The starting design is an 88-residue minibinder aimed at bS6, a protein of the small bacterial ribosomal subunit. Its first strand lies along the edge of a target strand, while its second helix leans on the same region.

Target: MAKPRIYETTWILKPDVTEEDKAKVLERVTGILTEAGGEIRRQDEWGRRRLAYPIDKQNHGIYIYLRYVAPGEVIQEIERRLRLMDAVLKFLTVKLEEERDIVFGAEGAYVPSESEEDEDDEDDEDDDD

Starting design: SSEDNVLVLLESRDADEAREIRARFRELAERMGVGLRPRVFPVDEKGERIWVLMALFPAKTEAEADRLIAEIKKLVEEVREKYRRLAQ

A model of the two together, with the target as the first chain:
């Protein structure tokens, strides 16, 4: 089992998704996490958001946020499942160096920048710290 | 905090293009007086590497969102046109 890291995963659901399907997506993701020994640190639903660039002709989406600790290989399984679910328009995962480096959480979206750019460990070519 | 932003999510096959758009987003946010943290990161999709740019811009009304989106689209197109010319 790889060393646990801090992640944020967000997914965007179709704006007309049912509460049942919304819950199903969340249950699938959190089930994968807990089965792998992961720990959920924060879970929020931010509600309906305006999309600057429509996704599948949707101008809005429902934004779900999860911050968690898990081994890195579990990310592939989570994203594989999200990709298969019809209710999911898009999903993104970011690795955090420290829990205060929140990107998608409400606490992180509007804080003043500490740096000009951010770097993800394995998937980012840009280092500006 | 639930209705106070516009999500920008866009893709590029050119990492330099994505990073330049991110720089333009930071400049826009600075003019708005907001501490924005736009992100660029790679995603492998169907065996192809693509670069995703994400940002959450504040906008409190639909009219404000409309104006912001128009400005965002203008700056993105300016950068994309630059990179199309460089590829010729």
């Amino acid at each position: 089992m790889a060393k646990p890291r801090i992640y944020e995963t967000t997914w965007i659901l179709k704006p007309d998704v049912t509460e049942e399907d919304k819950a199903k997506v969340l249950e699938r993701v959190t089930g994968i996490l807990t089965e792998a020994g992961g720990e959920i640190r924060r879970q929020d639903e931010w509600g309906r958001r305006r999309l600057a660039y429509p996704i599948d002709k949707q101008n809005h989406g429902i934004y779900i946020y999860l911050r968690y600790v898990a081994p890195g290989e579990v990310i592939q399984e989570i994203e594989r499942r999200l990709r298969l679910m019809d209710a999911v328009l898009k999903f993104l995962t970011v690795k955090l160096e420290e829990e205060r480096d929140i990107v998608f959480g409400a606490e992180g979206a509007y804080v003043p920048s500490e740096s000009e750019e951010d770097e993800d460990d394995e998937d980012d070519e840009d280092d500006d710290d | 905090s639930s209705e106070d932003n516009v999500l920008v999510l866009l893709e590029s096959r050119d990492a330099d293009e994505a990073r330049e758009i991110r720089a333009r987003f930071r400049e826009l946010a600075e003019r708005m007086g907001v501490g924005l943290r736009p992100r660029v990161f790679p995603v492998d999709e169907k065996g192809e590497r693509i670069w995703v740019l994400m940002a959450l811009f504040p906008a409190k009304t639909e009219a404000e969102a409309d104006r912001l989106i128009a400005e965002i689209k203008k700056l993105v197109e300016e950068v994309r046109e630059k990179y199309r010319r460089l590829a010729q």

All structures and binding effects here are computed, and none has been measured.

The binder's Leu7 forms backbone hydrogen bonds with target Arg50 and Ala52, and rests its side chain against target Ile12, Leu51 and Tyr63. Nearby, binder Val8, Leu10 and Lys73 surround target Tyr53. Salt bridges link binder Glu11 to target Lys90, and binder Glu62 and Asp66 to target Arg50. Each variant is made from, and compared with, the best design so far, called the parent.

## Variant 1: position 6

Q: Suppose p.Val6Trp is introduced into the binder's first strand. What happens to binding?

A: It is predicted to weaken. Tryptophan touches target Arg50 and Ala52 just as valine does, but the binder shifts. Despite a new hydrogen bond from its Lys73, it loses contacts with target Arg49, Ile12 and Glu117. The large ring may fit only by displacing its surroundings.

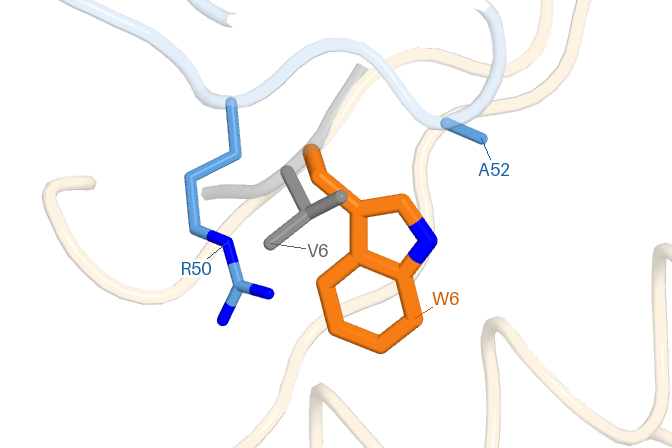
Binder p.Val6Trp beside target Arg50 and Ala52, with the old side chain gray, the new one orange and target residues blue. Only one of the repeated predictions is pictured each time, with dashes for its possible hydrogen bonds; only those that persist from model to model count as bonds in the text.

## Variant 2: positions 7 and 8

Q: Would dropping p.Leu7Phe + p.Val8Leu from the panel mean missing a better binder?

A: No, predicted binding declines. Both larger first-strand residues keep their partners, but the binder moves and loses salt bridges to target Arg50 and Glu117. Extra bulk seems to buy nothing, though either substitution could be responsible.

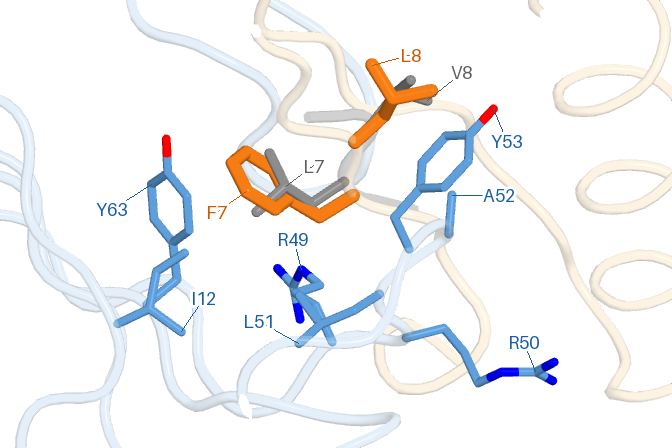
Binder p.Leu7Phe + p.Val8Leu near target Ile12, Leu51, Tyr53 and Tyr63.

## Variant 3: positions 10 and 56

Q: Should we worry that p.Leu10His + p.Leu56Ile might wreck binding?

A: No, the prediction hardly moves. The more polar histidine in the first strand largely lets go of target Tyr53, while isoleucine in the third settles against target Tyr63 and Ala109. Loss and gain may cancel, and the parent stays.

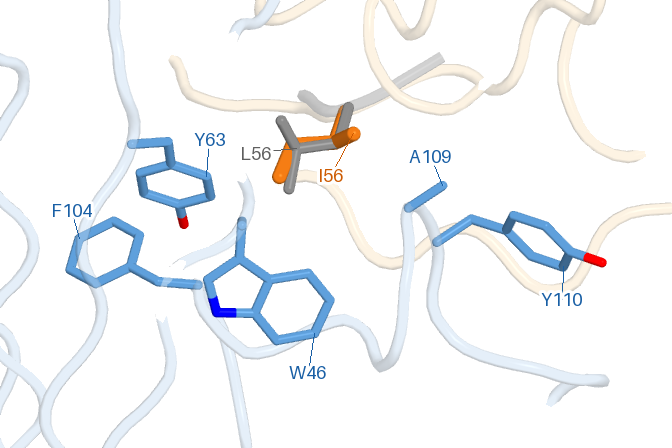
Binder p.Leu56Ile near target Trp46, Tyr63 and Ala109.

## Variant 4: position 5

Q: Where does p.Asn5Ser belong: stronger binder, weaker binder, or no change?

A: Stronger, as modelled. In the loop before the first strand, asparagine leans on target Arg49, whereas serine forms a backbone hydrogen bond with target Arg50. The smaller residue may let the strand pairing extend, outweighing a few contacts lost elsewhere. This variant becomes the parent.

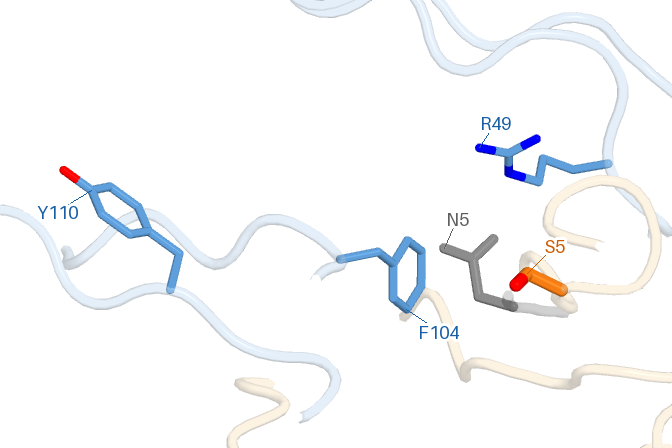
Binder p.Asn5Ser with target Arg49, Phe104 and Tyr110.

## Variant 5: positions 39 and 58

Q: Verdict on p.Arg39Leu + p.Pro58Glu?

A: Detrimental, by prediction. The parent's Arg39, in the second strand, forms a salt bridge with target Glu8, which uncharged leucine cannot replace. That is a plausible cause, although removing the loop proline could also matter, even without a lasting target contact there.

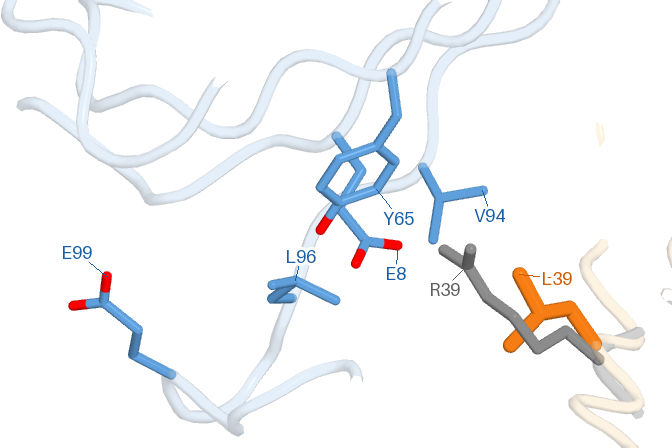
Binder p.Arg39Leu near target Glu8, Val94 and Leu96.

## Variant 6: positions 62 and 69

Q: What if the second helix receives p.Glu62Pro + p.Ile69Ser?

A: Binding is expected to weaken. Isoleucine covers target Arg50 and Ala52, while small, polar serine only grazes Arg50. Position 62 has little contact either way, but proline removes a negative charge near that arginine and constrains the backbone.

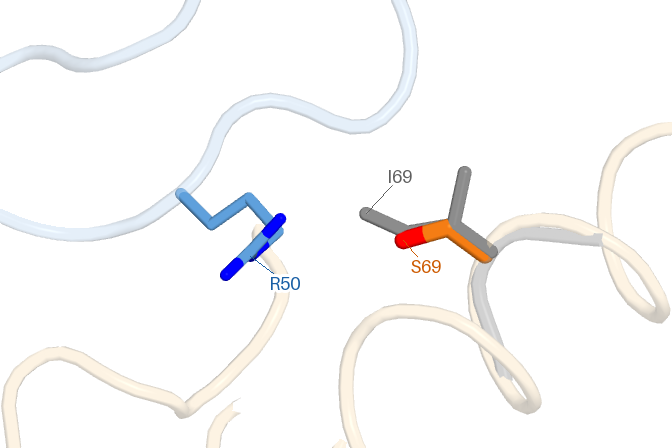
Binder p.Ile69Ser beside target Arg50, with the old binder overlaid on the new pose.

## Variant 7: positions 7 and 34

Q: Would skipping p.Leu7Lys + p.Val34Ala cost us a better binder?

A: No, modelled binding falls. Lysine keeps the backbone bonds and touches target Leu51 and Tyr63, but loses Ile12. A charge probably suits this hydrophobic patch poorly. Loop position 34 stays off the target, though an internal effect remains possible.

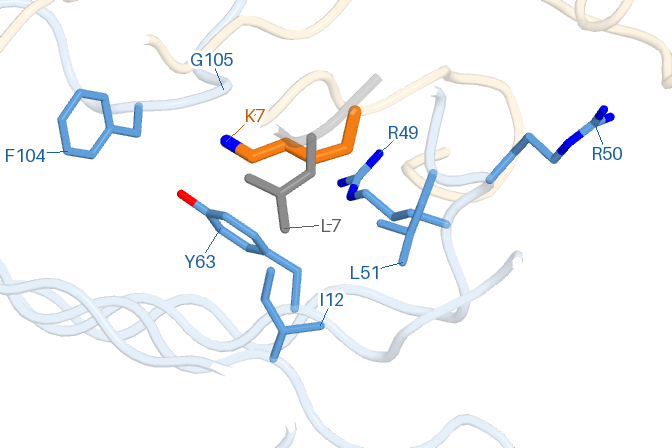
Binder p.Leu7Lys near target Ile12, Leu51 and Tyr63.

## Variant 8: position 37

Q: Is p.Arg37Lys cause for concern?

A: No, it appears to leave predicted binding alone. This loop residue keeps its positive charge and trades glancing contacts with target Arg100 and Ile102 for packing against Pro112. The parent is retained.

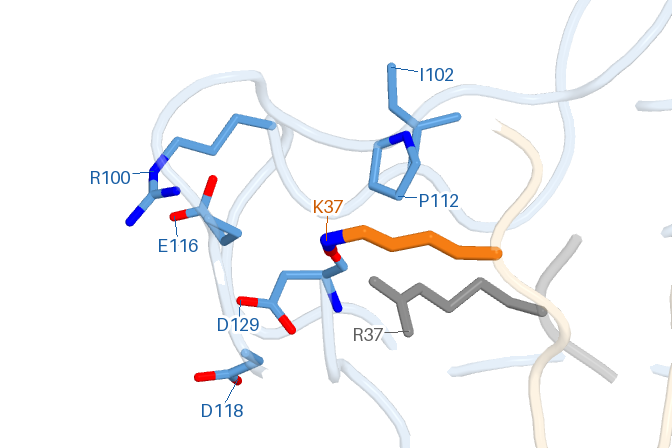
Binder p.Arg37Lys near target Arg100, Ile102 and Pro112.

## Variant 9: positions 19 and 65

Q: Stronger, weaker or unchanged with p.Arg19Tyr + p.Ala65Gly?

A: Essentially unchanged in the prediction, so neither is kept. Tyrosine in the first helix just brushes target Asp123. Glycine in the second gives up alanine's packing on target Arg50, as does binder Ile69, but a new backbone hydrogen bond from binder Glu62 to that arginine may compensate.

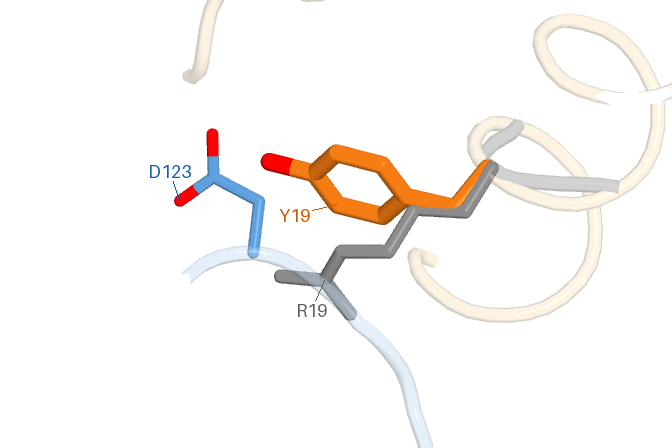
Binder p.Arg19Tyr near target Asp123, with the old binder overlaid on the new pose.

## Variant 10: positions 56 and 76

Q: How should we judge p.Leu56Val + p.Val76Ile?

A: As detrimental to computed binding. The shorter residue at 56 exchanges target Trp46 for Tyr110, while the longer one in the second helix reaches target Tyr53. Losing Trp46 may matter, but the pair cannot be disentangled.

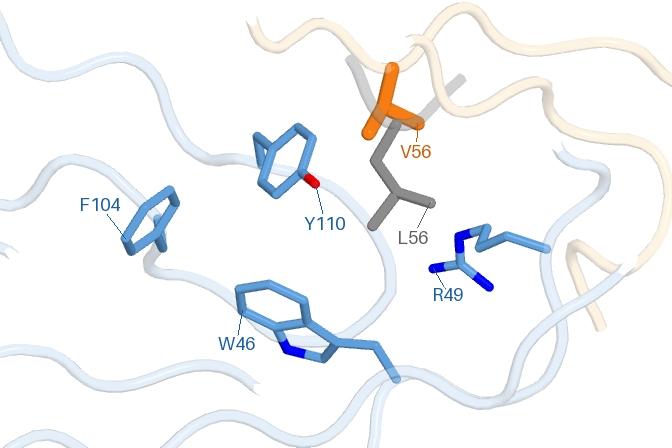
Binder p.Leu56Val near target Trp46 and Tyr110.

## Variant 11: positions 6 and 36

Q: Suppose we make p.Val6Asn + p.Leu36Phe. What follows?

A: Predicted binding drops sharply. Asparagine abandons valine's contact with target Ala52, and binder Ser5 loses its backbone bond to target Arg50. The loop phenylalanine scarcely reaches target Tyr110. Asparagine is polar and favors strands less than valine, so it may loosen the pairing, though it is not tested alone.

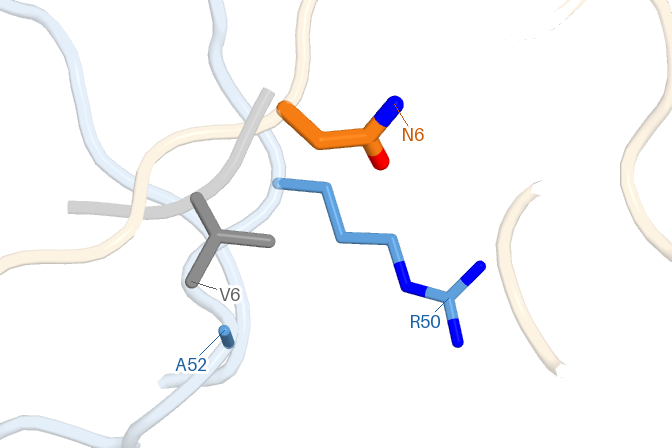
Binder p.Val6Asn beside target Arg50 and Ala52.

## Variant 12: positions 37 and 41

Q: If we leave out p.Arg37Lys + p.Phe41Leu, do we miss a better binder?

A: Yes, it is predicted to bind better, and both substitutions join Ser5 in the new parent. Lysine skims target residues 106 to 108. In the second strand, leucine keeps phenylalanine's contact with target Val94 but not Leu92. Since p.Arg37Lys alone makes little difference, the gain probably comes from leucine or the combination. The contacts do not explain why.

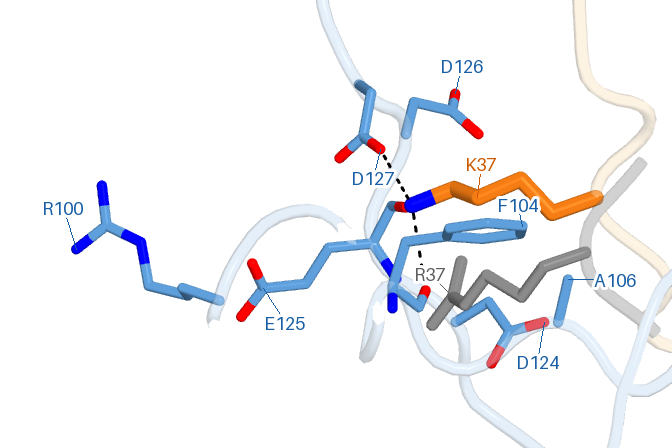
Binder p.Arg37Lys near target Arg100, Phe104 and Ala106.

## Variant 13: positions 14 and 51

Q: Need we fear for binding with p.Asp14Asn + p.Trp51Tyr?

A: Yes, it is predicted to worsen. Neither the loop position nor the third-strand position holds the target, before or after. Yet the binder shifts and its Arg39 loses target Glu8 and Tyr110, suggesting an indirect effect.

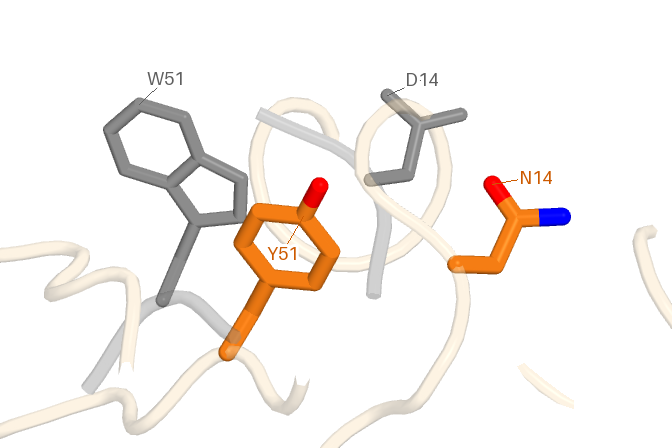
Binder p.Asp14Asn + p.Trp51Tyr, with no target residue close enough to show.

## Variant 14: position 37

Q: Which bin takes p.Lys37Val: stronger, weaker or no change?

A: Weaker, as computed. Valine's faint contacts move along to target residues 109 to 111, and binder Arg39 loses target Tyr110. A long, positive side chain may better suit a loop near the target's acidic tail, although neither arginine nor lysine shows a salt bridge here.

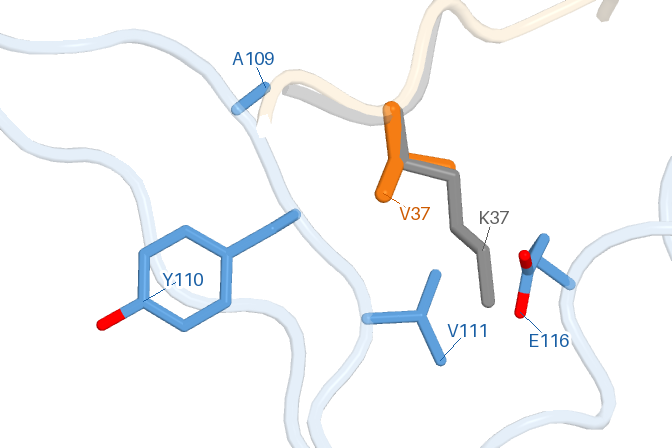
Binder p.Lys37Val near target Ala109, Tyr110 and Val111, with the old binder overlaid on the new pose.

## Variant 15: positions 42 and 75

Q: And the verdict on p.Pro42Ala + p.Leu75Ala?

A: Predicted to be detrimental. Ala42, in the second strand, gains only marginal contact with target Asp126 and Asp127, and helix position 75 has no lasting partner. Binder Arg39 again loses target Glu8 and Tyr110, perhaps through altered support within the fold.

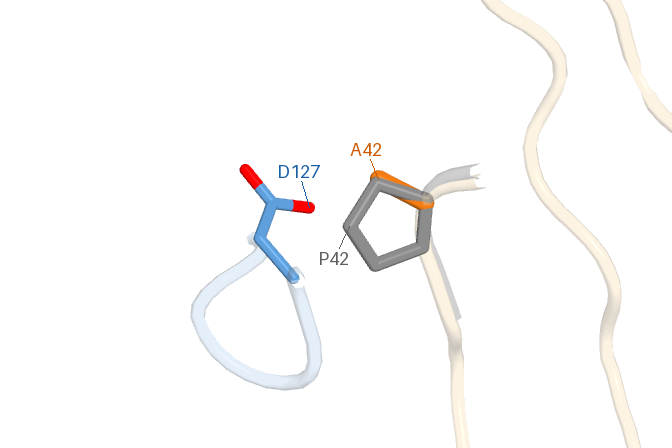
Binder p.Pro42Ala near target Asp127, with the old binder overlaid on the new pose.

## Variant 16: position 67

Q: What would p.Arg67Lys do to binding?

A: Very little, according to the prediction. Both residues are positive, and neither engages the target from this spot on the second helix. A few contacts rearrange elsewhere, and the parent stands.

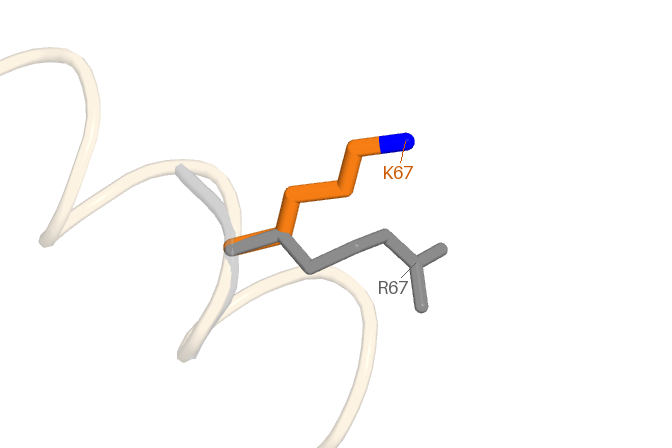
Binder p.Arg67Lys, with the old binder overlaid on the new pose and no target residue near enough to draw.

## Variant 17: position 75

Q: Would omitting p.Leu75Ala on its own mean overlooking a better binder?

A: No, its modelled binding is about the same, so it is not adopted. Neither side chain holds the target. This suggests that the decline in variant 15 comes from p.Pro42Ala, alone or in combination.

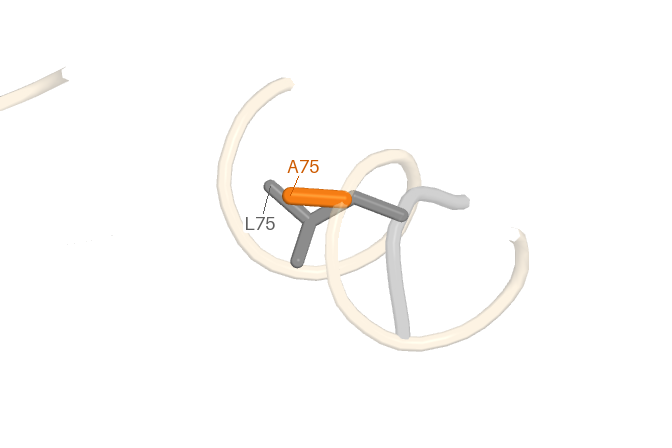
Binder p.Leu75Ala, with no target residue within drawing range.

## Variant 18: positions 10 and 11

Q: Should p.Leu10Ile + p.Glu11Ala worry us?

A: Yes, binding is expected to suffer. Isoleucine preserves the contact with target Tyr53, but alanine cannot keep glutamate's salt bridge to target Lys90. Binder Glu3 also loses a backbone bond to target Arg50. The missing charge is a likely contributor, though it is not isolated.

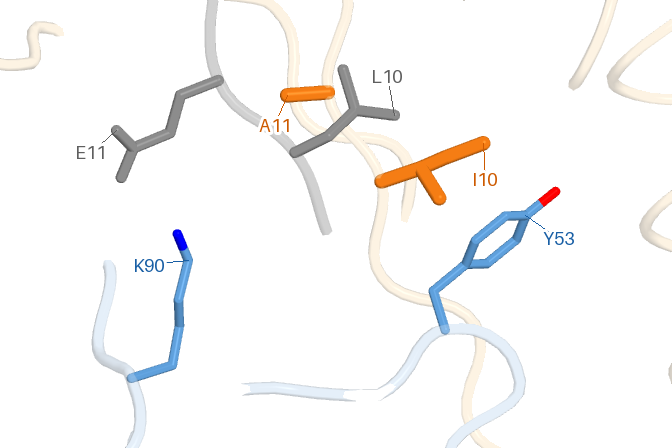
Binder p.Leu10Ile + p.Glu11Ala beside target Tyr53 and Lys90.

## The resulting design

The best design is variant 12, carrying p.Asn5Ser + p.Arg37Lys + p.Phe41Leu. It is predicted to bind far better than the start, with a confidently modelled interface.

Final design: SSEDSVLVLLESRDADEAREIRARFRELAERMGVGLKPRVLPVDEKGERIWVLMALFPAKTEAEADRLIAEIKKLVEEVREKYRRLAQ

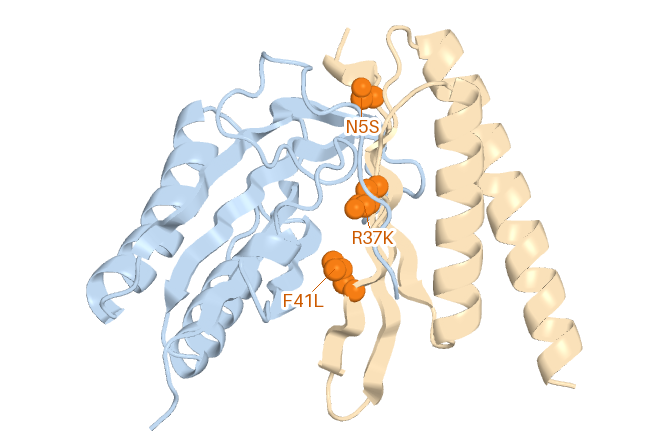
The final complex, with the target pale blue, the binder pale orange and the substituted side chains as orange spheres.

## What this target wants

The predictions favor backbone pairing with target Arg50 and Ala52 through binder positions 3, 5 and 7, with a small serine at 5. Around it they favor moderately sized hydrophobic side chains: binder Val6 and Ile69 over target Arg50 and Ala52, Leu7 against target Ile12, Leu51 and Tyr63, and Val8 and Leu10 on target Tyr53. Binder Leu41 meets target Val94, and binder Leu56 meets target Trp46.

Complementary charges frame this patch, with binder Glu11, Arg39 and Asp66 facing target Lys90, Glu8 and Arg50, respectively. Binder position 37 does better with lysine than valine.

Bearing in mind that many substitutions come in pairs, the predictions argue against bulky or polar residues at 6 and 7, shrinking Ile69, and removing the charges at 11 and 39. They also counsel care at positions such as 42 and 51, which may support the interface without touching the target.